# Shaping a minibinder against a Comamonas helix-turn-helix protein

The target is a helix-turn-helix protein from Comamonas, possibly one domain of a longer chain. Its site combines helices and loops, with both nonpolar side chains and exposed backbone.

Target sequence: MIETPFQKHSDTSRSAAEAIADVAHTFKAKVLDAIQKAGVHGMTDEECARQLLLDPNTQRPRRVKLVEEKLVVDSGQRRKTLGGRNAIVWVSAQFKGNA

Starting 94-residue minibinder: ETLKEAMKRIYNYMKNKYKKEGGGPKEVFFKFQRAQEVMEYIYEQIEDNLKNLSKETIEKIFEEAREKAKRKGVSKKDIEEVIEEFRNWIKSQQ

Predicted complex (target, then binder):
């Protein structure tokens, strides 16, 4: 065996893991995944950025793009930020029709 | 190699580089996140211009990436490494 001691090259599930890593490796993909997993409850921008450990200036433009692409929509609900402002609660578009 | 595959390769290269350079886990995480901001800018600009990727467009993308890297605190050495990897990919498609 000539592989490094901390790296294993046994690979029966590697293609699936690689596909998941491809989806998850961009900020836009991470934001969409978080919002989708939040279901009908949704996420504000602050909640999403905090959960993903993203700077707000990193998270918000990706959510804007997801809205432009119609993958994320305004749920019609609002929740308060830590600063006390009402923020839009965003949901995956698939849950808007269920509301 | 597709553009998306190149982005993943460059992403993983920089991630591993920063892990090897050391520092606290939070320090490494945020340092890499700032670099990822710039890598994603380059990726998205190339993707958006793929059908009309002239030399002038390419160099404009890279100059904007350098300015973004400077504002985010990504070192000149690191951004030039990233740019060279994307440039090599562009060359491989010609």
């Amino acid at each position: 065996m000539i592989e490094t001691p901390f790296q294993k090259h046994s690979d029966t599930s590697r293609s699936a893991a690689e596909a998941i890593a491809d989806v998850a490796h961009t900020f836009k993909a991470k934001v969409l995944d978080a919002i989708q997993k939040a279901g009908v409850h949704g996420m504000t921008d602050e909640e999403c950025a905090r959960q993903l450990l993203l700077d707000p200036n990193t998270q918000r433009p990706r959510r804007v793009k997801l809205v432009e692409e119609k993958l994320v929509v305004d749920s019609g609900q609002r929740r308060k930020t830590l600063g006390g402002r009402n923020a839009i609660v965003w949901v995956s578009a698939q849950f808007k029709g269920n509301a | 190699e597709t553009l998306k595959e190149a982005m993943k390769r460059i992403y993983n290269y920089m991630k591993n580089k920063y892990k090897k350079e050391g520092g606290g886990p939070k320090e490494v995480f945020f340092k890499f996140q700032r670099a990822q901001e710039v890598m994603e800018y380059i990726y998205e600009q190339i993707e958006d211009n793929l059908k009309n990727l002239s030399k002038e467009t390419i160099e404009k993308i890279f100059e904007e990436a350098r300015e973004k890297a400077k504002r985010k605190g990504v070192s000149k050495k690191d951004i030039e490494e990233v740019i060279e990897e994307f440039r090599n990919w562009i060359k491989s498609q010609q």

Every structure and outcome here is computed, and none has been measured in a binding experiment.

Initially, binder helix 2 lays Q33, Q36, E37 and E40 around target F27. Binder F29 meets target L53, and Y11, on binder helix 1, rests against target H25. Each trial mutates the best design so far, called the reference, and only improvements are carried forward.

## The surface around target F27 and T58

Trial 1 combines Q36K and E37S. Both original residues touch target F27; Q36 also hydrogen-bonds to the target's H25 backbone, and E37 to its T58. The pair is predicted to destabilize the complex. No reliable binding geometry emerges, and although lost hydrogen bonds are a plausible cause, neither mutation can be singled out.

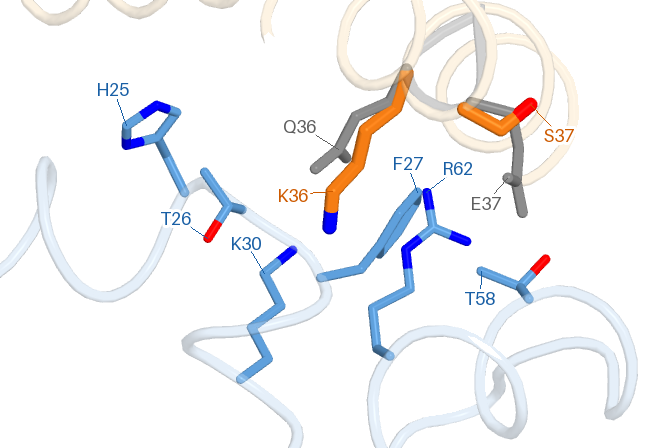
Q36K and E37S, overlaid on the reference pose near target H25, F27 and T58, with old side chains gray, new ones orange and target residues blue. Dashes in these pictures mark polar contacts in a single prediction; only those that persist from model to model count as bonds in the text.

Trial 2 pairs E37A, at the contact with target F27 and T58, with E44T, at a helix 2 position lacking a steady partner. The variant is expected to be a weaker binder. Its placement is uncertain, but alanine cannot supply the glutamate's hydrogen bond, which may contribute.

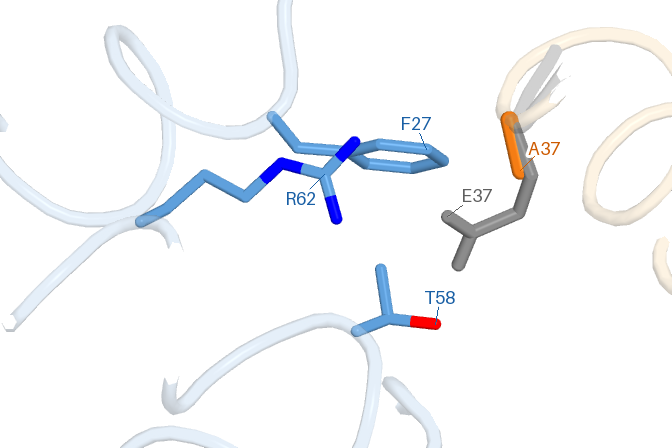
E37A, overlaid on the reference pose beside target F27, T58 and R62.

Trial 3 changes the same glutamate with E37F and adds K8H, where the helix 1 lysine grazes target A21, D22 and H25. The combination is predicted to be harmful, and its docking is unresolved. All three replacements of E37 suggest a preference for glutamate, though each comes with a second mutation.

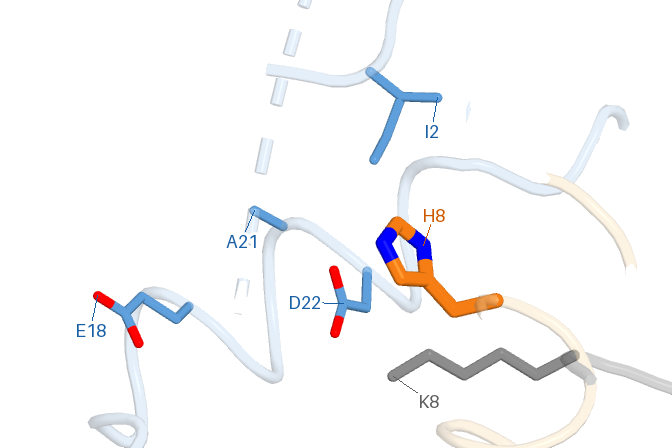
K8H near target E18, A21 and D22.

## The backbone contacts flanking target F27

Trial 4 makes E40D. The binder's glutamate touches target T26 and F27, hydrogen-bonds to the F27 backbone and forms a salt bridge with target R62. The mutation is predicted to stabilize the complex and enters the reference. Aspartate keeps all these contacts except the salt bridge, and the binder shifts so that its Y11 and Y43 meet target T26. Making the same hydrogen bond with one methylene fewer probably draws the surfaces together.

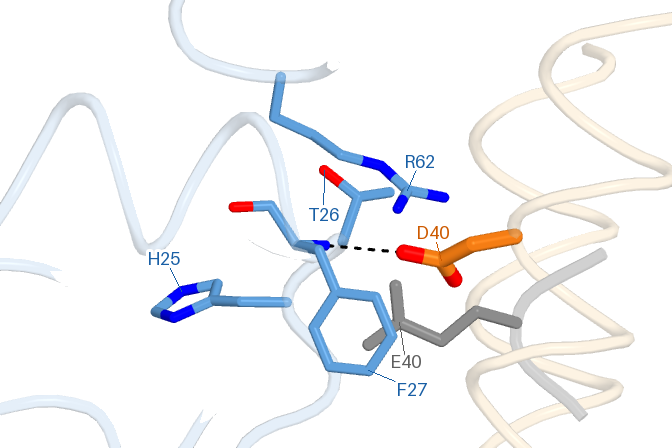
E40D beside target T26, F27 and R62.

Trial 5 introduces Y11V, where the tyrosine now lies against target A24, H25 and T26. By the model, this variant is far less likely to bind. It has no dependable placement; a short, branched valine probably cannot reach across the loop as the ring does.

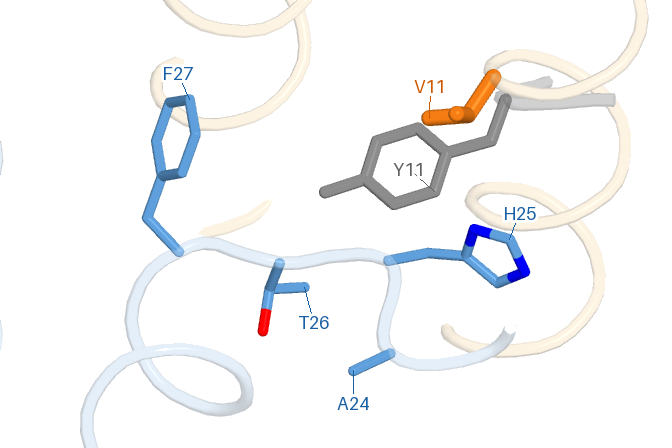
Y11V beside target A24, H25 and T26.

Trial 6 tests Q33N, shortening a side chain that touches target F27 and hydrogen-bonds to the target's L53 backbone. The change is predicted to be harmful. Asparagine only brushes target F27, L53 and L54, apparently too short for that bond. New contacts from binder F29 to target A16 and A19 seem not to compensate.

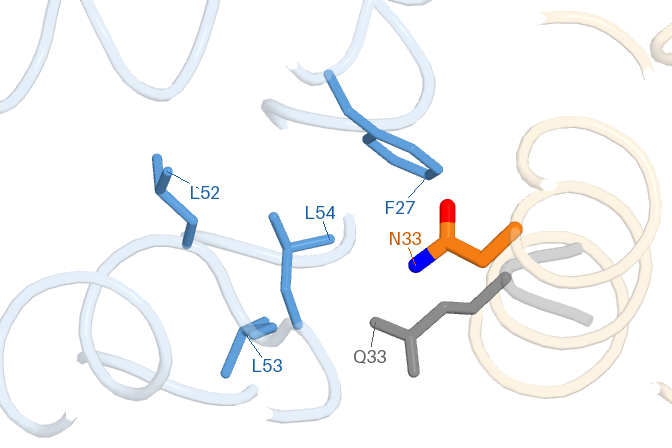
Q33N near target F27, L53 and L54.

Trial 7 makes D40L, replacing the aspartate that touches target T26 and bonds to the target's F27 backbone. A much weaker binder is expected. The model cannot position it reliably, plausibly because leucine, though similar in shape, has no side-chain hydrogen-bond acceptor.

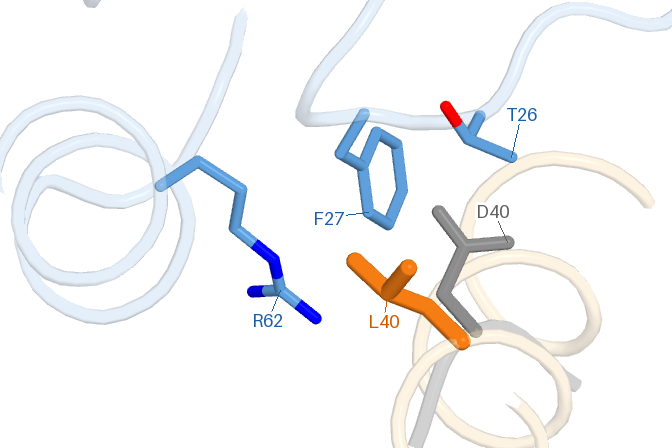
D40L, overlaid on the reference pose near target T26, F27 and R62.

## The helix and loop from target A16 to H25

Trial 8 combines Y11K and F29L. The tyrosine covers target A24 to T26, and the phenylalanine touches target L53. Together the mutations are predicted to be helpful, and both are kept. The binder shifts again: its K11 meets target V23 and bonds to the target's H25 backbone, while its L29 settles on target A16 and I20. Binder K15 and F32 also reach target I20, and binder K8 meets target A24. In exchange, binder Q36 loses hydrogen bonds to target H25 and K30, and binder D40 stops packing against target F27. Broader nonpolar contact may explain the gain, which cannot be assigned to either mutation alone.

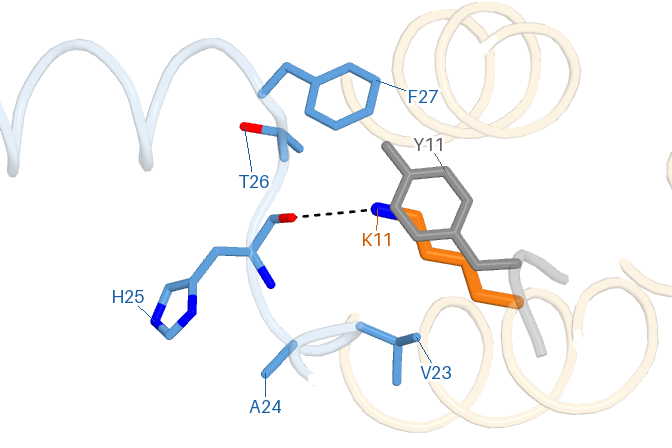
Y11K beside target V23, A24, H25 and T26.

Trial 9 joins L29F, at the contact with target A16 and I20, to K77E, at a helix 4 position with no steady target contact. The pair is predicted to destabilize the complex greatly, leaving no trustworthy pose. The shifted interface may no longer suit phenylalanine, although the charge reversal could also matter.

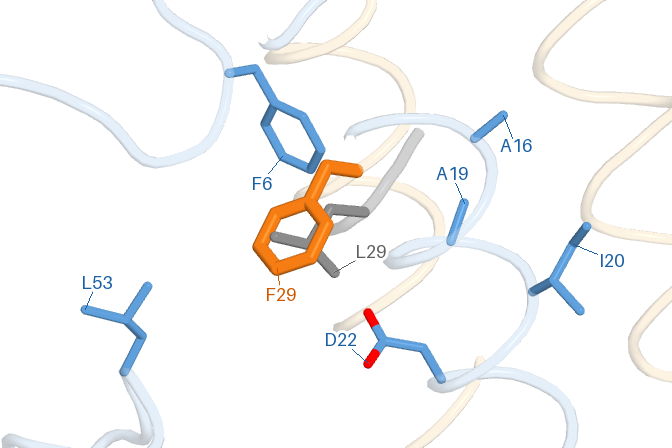
L29F near target A16, A19, I20 and L53.

Trial 10 combines K11Y and Q33N. The lysine contacts target V23 and H25. The glutamine now touches target F27 and L54, and hydrogen-bonds to target T58 and the backbone of target L53 and D55. The variant is expected to be a stronger binder and becomes the reference. Binder Y11 spans target V23 to H25, while N33 keeps only target F27. Binder K15 gains target V23 and a backbone bond to target A21, and binder P25 meets target A16. Some contacts disappear, including a salt bridge from binder R34 to target D55.

Q33N alone is unfavorable in trial 6, so either the tyrosine outweighs its cost or asparagine suits the shifted pose better.

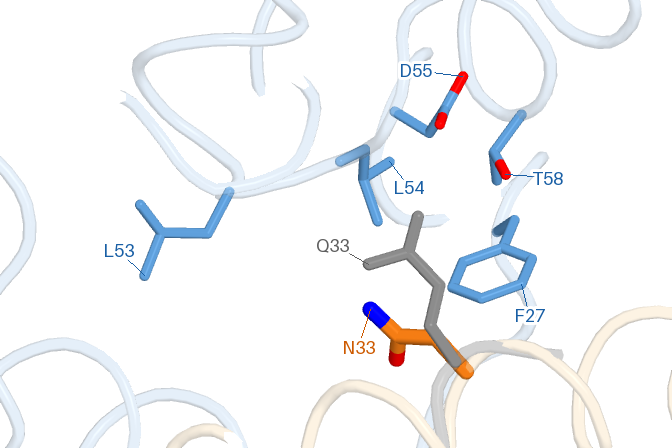
Q33N near target F27, L54, D55 and T58.

## Binder helix 2 and its neighbors

Trial 11 makes D40A, where the aspartate still touches target T26 and bonds to the target's F27 backbone. The mutation is predicted to be very harmful, with no clear bound arrangement. As with leucine, the likely cause is loss of the hydrogen-bond acceptor.

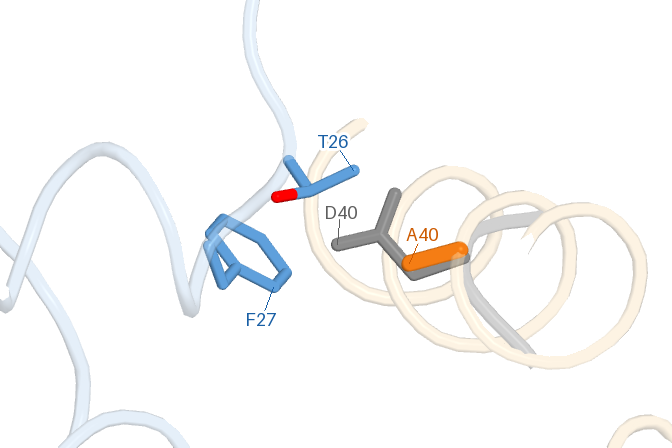
D40A, overlaid on the reference pose beside target T26 and F27.

Trial 12 tests M39I, at a helix 2 residue with no consistent target partner. By the model, binding becomes far less likely. Isoleucine makes no steady contact either, and binder K15 loses its bond to target A21. These contacts hardly explain so large an effect; a beta-branched side chain may disturb the binder's own helix packing.

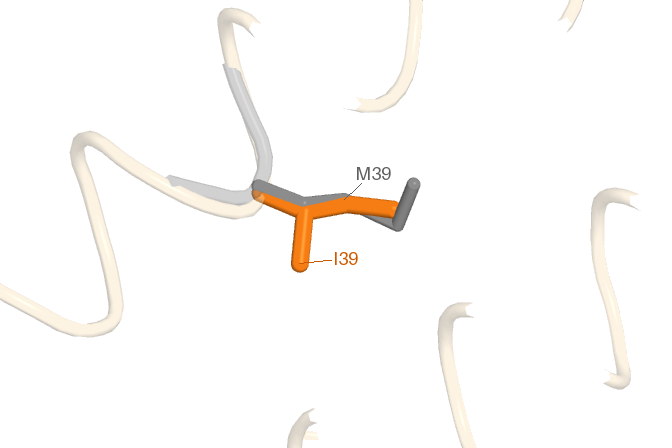
M39I, with no target residue close enough to be drawn.

Trial 13 combines L29F and F32L. The leucine sits among target A16, A19, I20 and L53, and the phenylalanine rests on target V23. The swap is expected to give a much weaker binder, and no pose is well supported. Since composition is unchanged, where the bulk sits probably matters more than overall hydrophobicity.

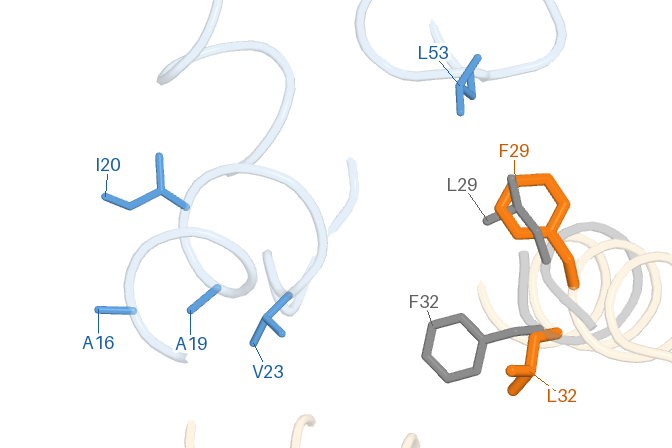
L29F and F32L near target A16, I20, V23 and L53.

Trial 14 pairs L29F, in that same nonpolar patch, with M7F, whose helix 1 methionine lightly contacts target A24 and T26. Strong destabilization of the complex is predicted. The geometry is uncertain, and either new ring could cause crowding.

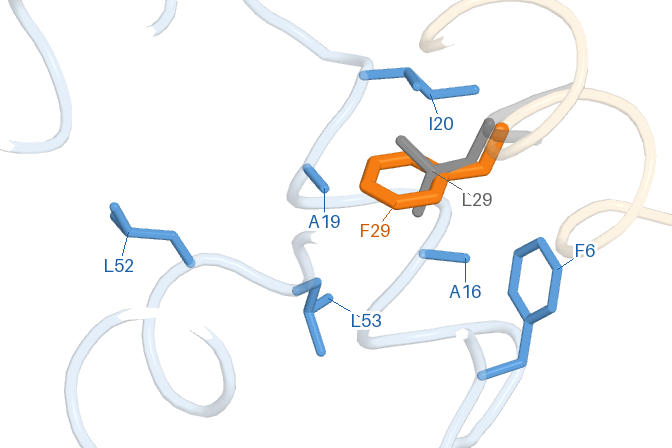
L29F, overlaid on the reference pose near target A16, I20, L52 and L53.

Trial 15 combines L29F with K20R, at a helix 1 lysine without steady target contact. This pair is predicted to be very harmful, and the binder has no reliable placement. Because K20R is conservative, suspicion falls on a poor fit of phenylalanine in the current pose, although no trial isolates it.

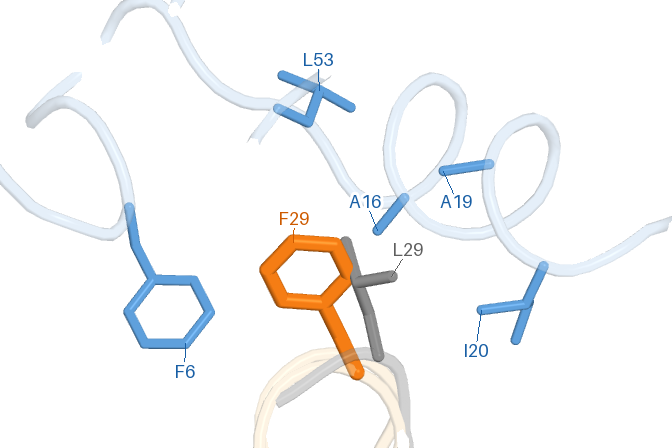
L29F, overlaid on the reference pose near target F6, A16, I20 and L53.

Trial 16 makes Q36L. In the reference, the glutamine lies against target F27 and again bonds to the target's H25 backbone. The variant is far less likely to bind, by the model, and its docking is unresolved. Leucine could offer packing but not the hydrogen bond, which probably accounts for the loss.

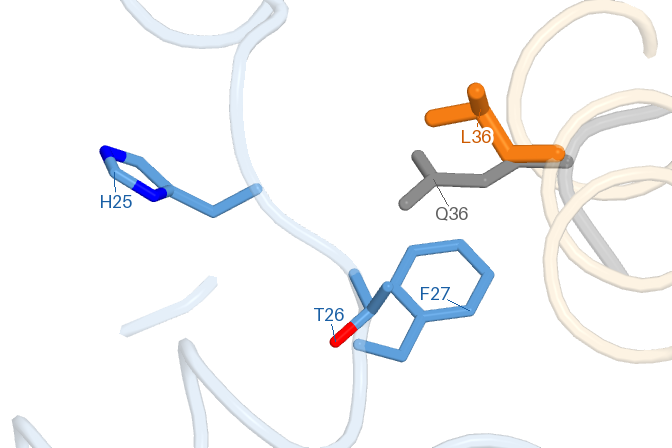
Q36L, overlaid on the reference pose beside target H25, T26 and F27.

## The whole interface

The best design comes from trial 10 and is expected to be a much stronger binder than the start. It carries F29L, Q33N and E40D, with tyrosine restored at position 11.

Final sequence: ETLKEAMKRIYNYMKNKYKKEGGGPKEVLFKFNRAQEVMDYIYEQIEDNLKNLSKETIEKIFEEAREKAKRKGVSKKDIEEVIEEFRNWIKSQQ

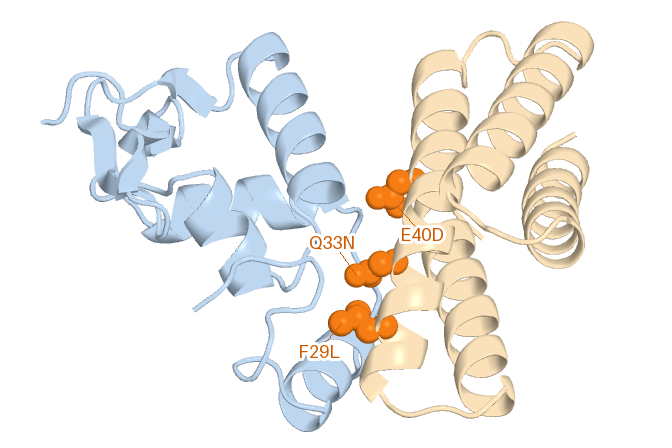
The final complex, with the target pale blue, the binder pale orange and side chains that differ from the start as orange spheres.

The predictions favor a binder that hydrogen-bonds to the target's exposed backbone: aspartate at binder position 40 for target F27, and glutamine at 36 for target H25. Glutamate at 37 appears to suit target T58 and R62. Nonpolar replacements at these three positions are best avoided.

Beside this polar group, the predictions favor covering the target's A16 to H25 stretch with leucine at binder position 29, phenylalanine at 32 and tyrosine at 11, supported by binder K15 and P25. Position 11 seems to need reach, accepting lysine alongside F29L but faring poorly with valine. Asparagine at 33 is supported only in the company of L29 and Y11. In this arrangement, the predictions argue against phenylalanine at 29 and against isoleucine at 39, even though that position makes no steady contact with the target.